The target is a putative ModE-family transcriptional regulator from Brevundimonas, possibly just one domain of it.

Target sequence: MSDAPRLWFQIRIGEGRFGPGKAELLAHIRDTGSISAAARAMSMSYRRAWTLLDAVNALTGVPVVETERGGASGGGAKLTPRGEALLAAYEQLRAALDVTAASTLRDLAAMDPAGE

Starting nanobody, numbered sequentially along the chain: QVQLQESGGGLVQPGGSLRLSCAASGLTSSIDTMGWFRQAPGKEREFVAMILTNYAYTDYADSVKGRFTISRDNGKNTVYLQMDSLKPEDTAVYYCAASPREWDDLDHPEDYNSWGQGTQVTVSS

All structures and binding outcomes here are computed predictions, with no experimental measurements behind them.

## Step 1: Asp104→Leu

The binder's Asp104, in CDR3, rests against target Gly19 and Pro20 and hydrogen-bonds to the Gly19 backbone. Judged against the starting sequence, the variant's predicted hold is looser. No reliable binding arrangement emerges, but leucine's side chain cannot hydrogen-bond, which may explain the loss. The starting design remains the parent sequence.

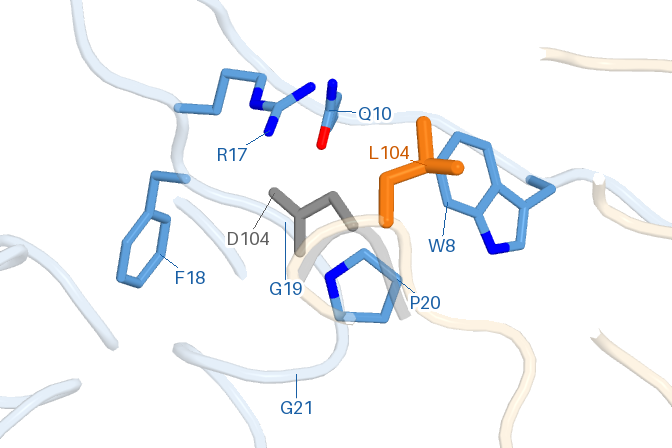
Asp104→Leu near Gly19 and Pro20, with the old side chain gray, the new one orange and target residues blue. Dashes in these pictures mark polar contacts in a single prediction; a bond that most other predictions lack is treated as absent in the text.

## Step 2: Asp105→Tyr

Asp105, in CDR3, forms a salt bridge with target Lys22, touches Leu52 and hydrogen-bonds through its backbone to Arg48. Under this mutation, predicted affinity holds about steady. Tyrosine lies against all three residues, so its added surface may offset the lost polar bonds. Asp105 stays.

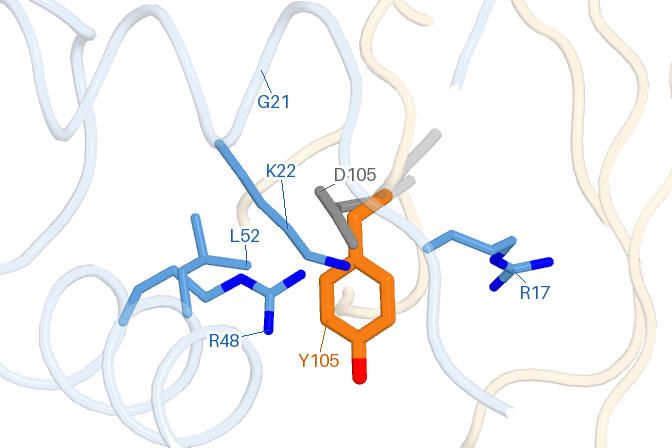
Asp105→Tyr with target Lys22, Arg48 and Leu52.

## Step 3: Asp111→Thr

Asp111, late in CDR3, forms a salt bridge with Arg48 on a target helix. The predicted outcome for engagement is a large loss. The complex cannot be modelled with confidence, but the likely cause is that neutral threonine cannot balance the arginine's charge. The mutation is dropped.

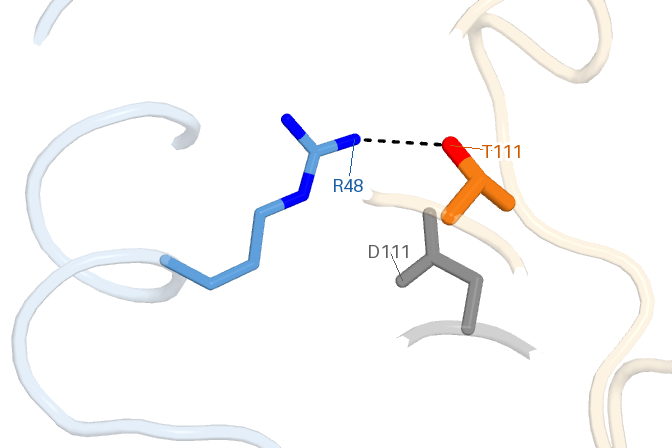
Asp111→Thr beside target Arg48.

## Step 4: Ser29→Ala

Ser29, in CDR1, makes no lasting contact with the target. With this mutation, the modelled interaction is essentially undisturbed. Alanine makes no lasting contact either, so the hydroxyl probably contributes little. The parent sequence is unchanged.

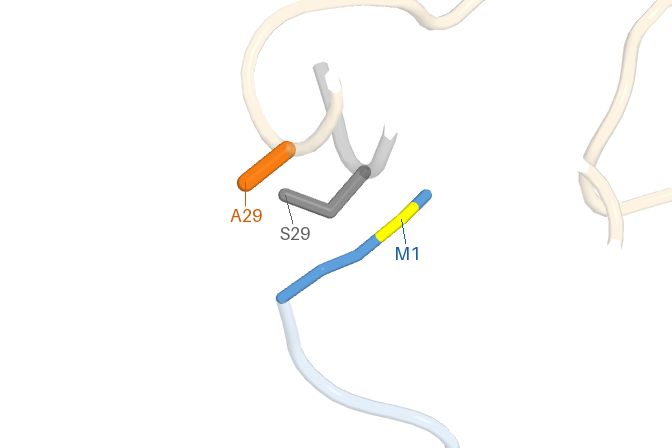
Ser29→Ala with target Met1.

## Step 5: Glu110→Arg

Glu110, in CDR3, hydrogen-bonds to Ser45 in a target loop. Taken alone, the variant is predicted to bind much less tightly than the parent sequence. Its placement is uncertain, though a positive charge near target Arg47 and Arg48 would plausibly be repelled. Glu110 is kept.

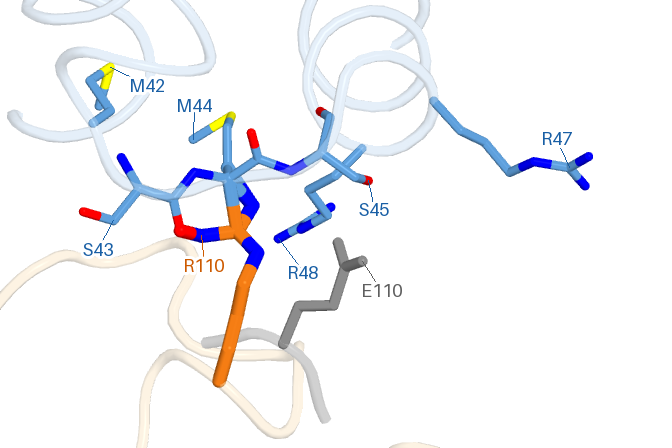
Glu110→Arg near target Ser45, Arg47 and Arg48.

## Step 6: Tyr55→Phe

Tyr55, in CDR2, leans on target Trp8 and hydrogen-bonds to the Arg6 backbone. Judged against the parent sequence, the variant's predicted hold is firmer. Phenylalanine loses that bond but nestles against both residues, while binder Asp104 gains a hydrogen bond to target Gln10. The ring seems to matter more than the hydroxyl. Phe55 enters the parent sequence.

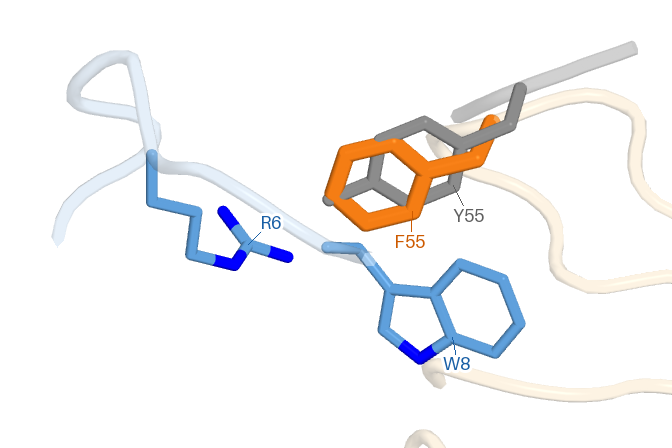
Tyr55→Phe with target Arg6 and Trp8.

## Step 7: Asp32→Lys

Asp32, in CDR1, forms a salt bridge with target Arg6 in the starting design but now only grazes it. Under this mutation, predicted affinity goes up. Lysine puts a positive charge near Arg6, which would normally be unfavorable, and binder Glu102 gains contact with target Trp8. These contacts do not clearly explain the improvement. Lys32 is carried forward alongside Phe55.

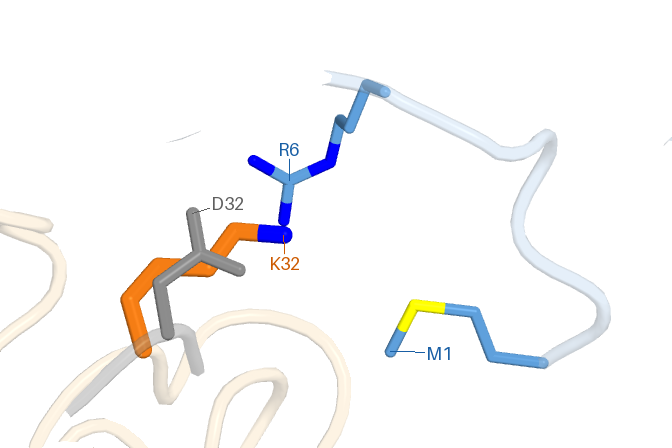
Asp32→Lys with target Met1 and Arg6.

## Step 8: Glu102→Val

Glu102, in CDR3, forms a salt bridge with target Arg6, touches Trp8 and hydrogen-bonds to it through the binder backbone. The computed outcome for engagement is a large loss. Of these contacts, valine keeps only the backbone bond, and binder Asp104 shifts from target Gln10 and Arg17 toward Gly19 and Gly21. Losing both charge and reach is the likely cause. Glu102 stays.

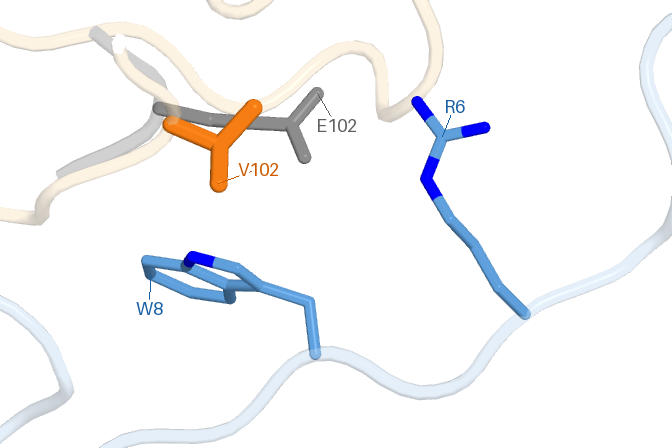
Glu102→Val beside target Arg6 and Trp8.

## Step 9: Asp111→Trp

Asp111 still pairs with target Arg48 in the parent sequence. With this mutation, the modelled interaction is severely undermined. Tryptophan spreads across target Met44, Arg48 and Leu52, while binder Trp103 loses touch with Met44. Both a small and a large neutral residue fare badly here, suggesting that the charge is what counts. The mutation is set aside.

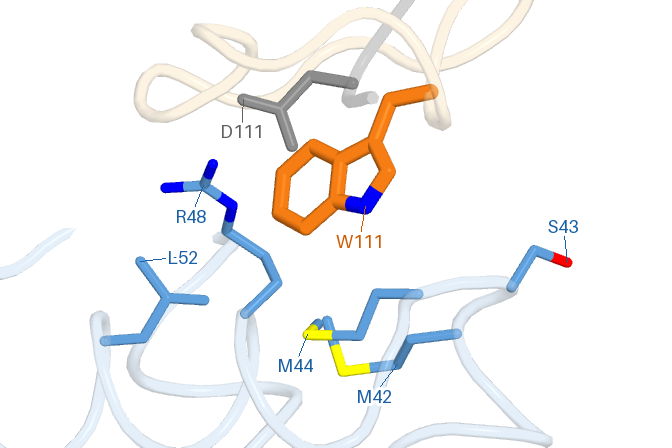
Asp111→Trp among target Met44, Arg48 and Leu52.

## Step 10: Trp103→His

Trp103, in CDR3, covers target Pro20, Gly21, Met42 and Met44. Taken alone, the variant is expected to bind less tightly than the parent sequence. Histidine keeps only the Gly21 contact and adds a hydrogen bond to target Glu24, while binder Arg101 loses its bonds to the target backbone at Met42 and Ser43. The smaller, more polar ring probably fills this largely nonpolar patch poorly. Trp103 remains.

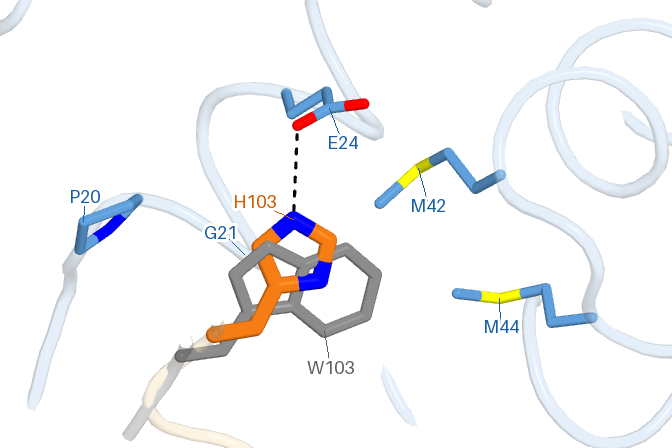
Trp103→His with target Pro20, Gly21, Glu24, Met42 and Met44.

## Step 11: Glu102→Asp

Glu102 engages target Arg6 by charge and Trp8 by both surface contact and a backbone hydrogen bond. Judged against the parent sequence, the variant's predicted hold is looser. Aspartate keeps all these interactions, so they do not explain the decline, although being one carbon shorter may strain their geometry. It costs less than valine, consistent with both charge and length mattering. The parent sequence keeps Glu102.

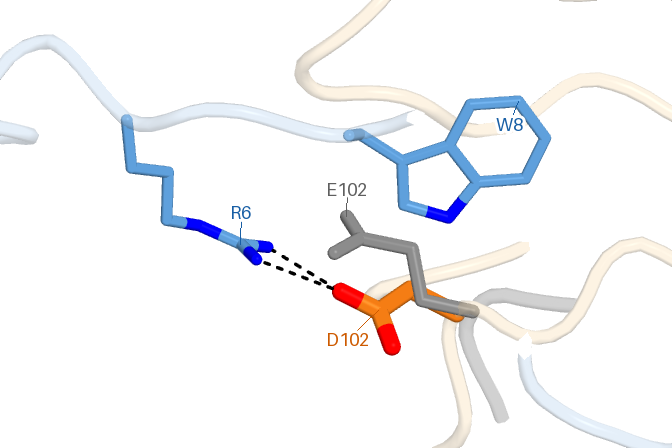
Glu102→Asp with target Arg6 and Trp8.

## Step 12: Asp104→Tyr

Asp104 now touches target Trp8, hydrogen-bonds to Gln10 and holds Arg17 through a salt bridge and a backbone bond. Under this mutation, predicted affinity goes down sharply. Tyrosine contacts target Trp8, Phe9, Gln10 and Pro20 and hydrogen-bonds to the first two, but leaves Arg17. Binder Tyr57 also loses contact with target Trp8 and Gln10. Together with the leucine result, this suggests the site prefers a compact acid. Asp104 is retained.

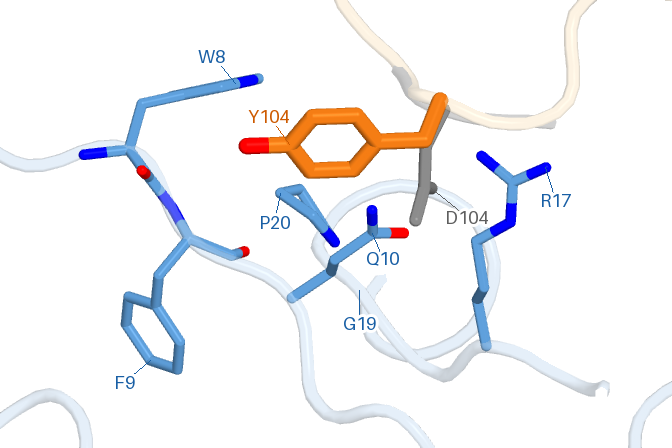
Asp104→Tyr among target Trp8, Phe9, Gln10, Arg17 and Pro20.

## Step 13: Phe55→Leu

Phe55, in CDR2, sits against target Arg6 and Trp8. The predicted outcome for engagement is a loss. Leucine touches only Trp8, so hydrophobicity alone seems insufficient, and a flat ring probably spans the two residues better. Phe55 stays.

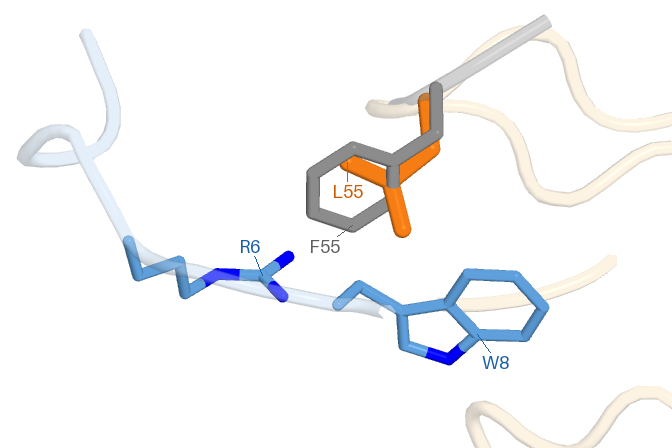
Phe55→Leu beside target Arg6 and Trp8.

## Step 14: Asp107→Ile

Asp107, in CDR3, forms a salt bridge with target Arg48. With this mutation, the strength of the modelled interaction is about the same. Isoleucine only brushes Arg48, and binder Asp105 loses close contact with target Lys22 and Leu52. This salt bridge appears dispensable, perhaps because binder Asp111 also pairs with that arginine. The mutation is not adopted.

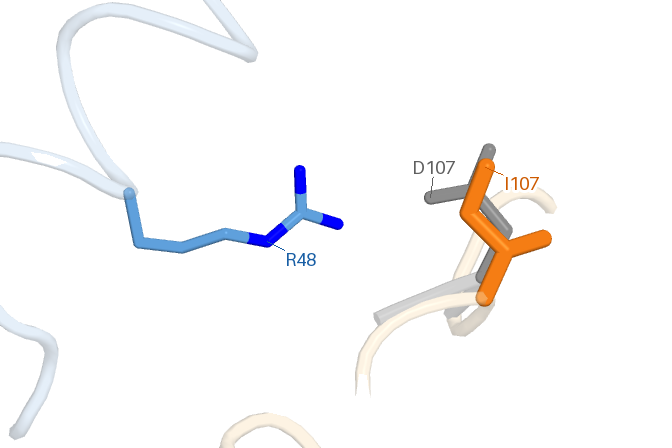
Asp107→Ile beside target Arg48.

## Step 15: Asp105→Gln

Asp105 pairs with target Lys22, touches Leu52 and bonds through its backbone to Arg48. Taken alone, the variant is predicted to bind more tightly than the parent sequence. Glutamine hydrogen-bonds to Lys22 and lies against it and Leu52, while binder Asp104 moves from target Trp8 and Gln10 toward Gly19 and Pro20. As with tyrosine, the charge seems unnecessary, and glutamine's polar tip or its neighbor's shift may supply the gain. Gln105 is carried forward.

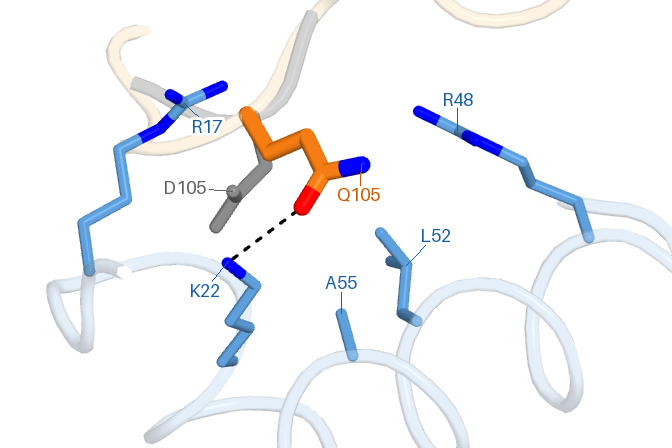
Asp105→Gln with target Lys22, Arg48 and Leu52.

## The final design and what the target wants

The best design combines Tyr55→Phe, Asp32→Lys and Asp105→Gln. Its interface is modelled with confidence, and it is predicted to bind far better than the starting nanobody.

Final sequence: QVQLQESGGGLVQPGGSLRLSCAASGLTSSIKTMGWFRQAPGKEREFVAMILTNFAYTDYADSVKGRFTISRDNGKNTVYLQMDSLKPEDTAVYYCAASPREWDQLDHPEDYNSWGQGTQVTVSS

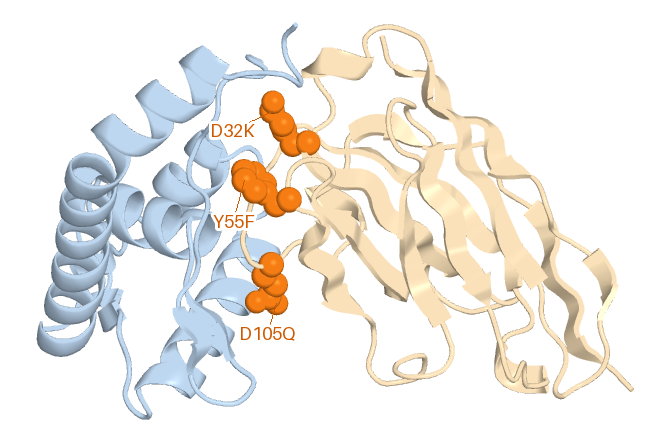
The final complex, with the target pale blue, the binder pale orange and side chains that differ from the start as orange spheres.

The predictions favor an interface carried mainly by CDR3, with acids at particular sites. Binder Glu102 pairs with target Arg6, Glu110 bonds to target Ser45, and Asp111 pairs with target Arg48. Binder Asp104 ends up against the target's Gly19–Lys22 stretch, forming a salt bridge with Lys22. Not every acid is needed: binder position 107 tolerates isoleucine, 105 does best with glutamine, and 32 prefers lysine for unclear reasons.

The predictions also favor two aromatic side chains on the binder: Trp103 over target Met42 and Met44, and Phe55 against target Arg6 and Trp8. Binder Leu52, Tyr57, Asp59, Arg101 and His108 make further contacts, but their importance is untested.

On the binder, the predictions argue against shortening or neutralizing Glu102, reversing the charge at 110, and replacing Trp103 or Phe55 with smaller residues. They also disfavor trading Asp104 or Asp111 for uncharged side chains, even bulky ones that reach new parts of the target.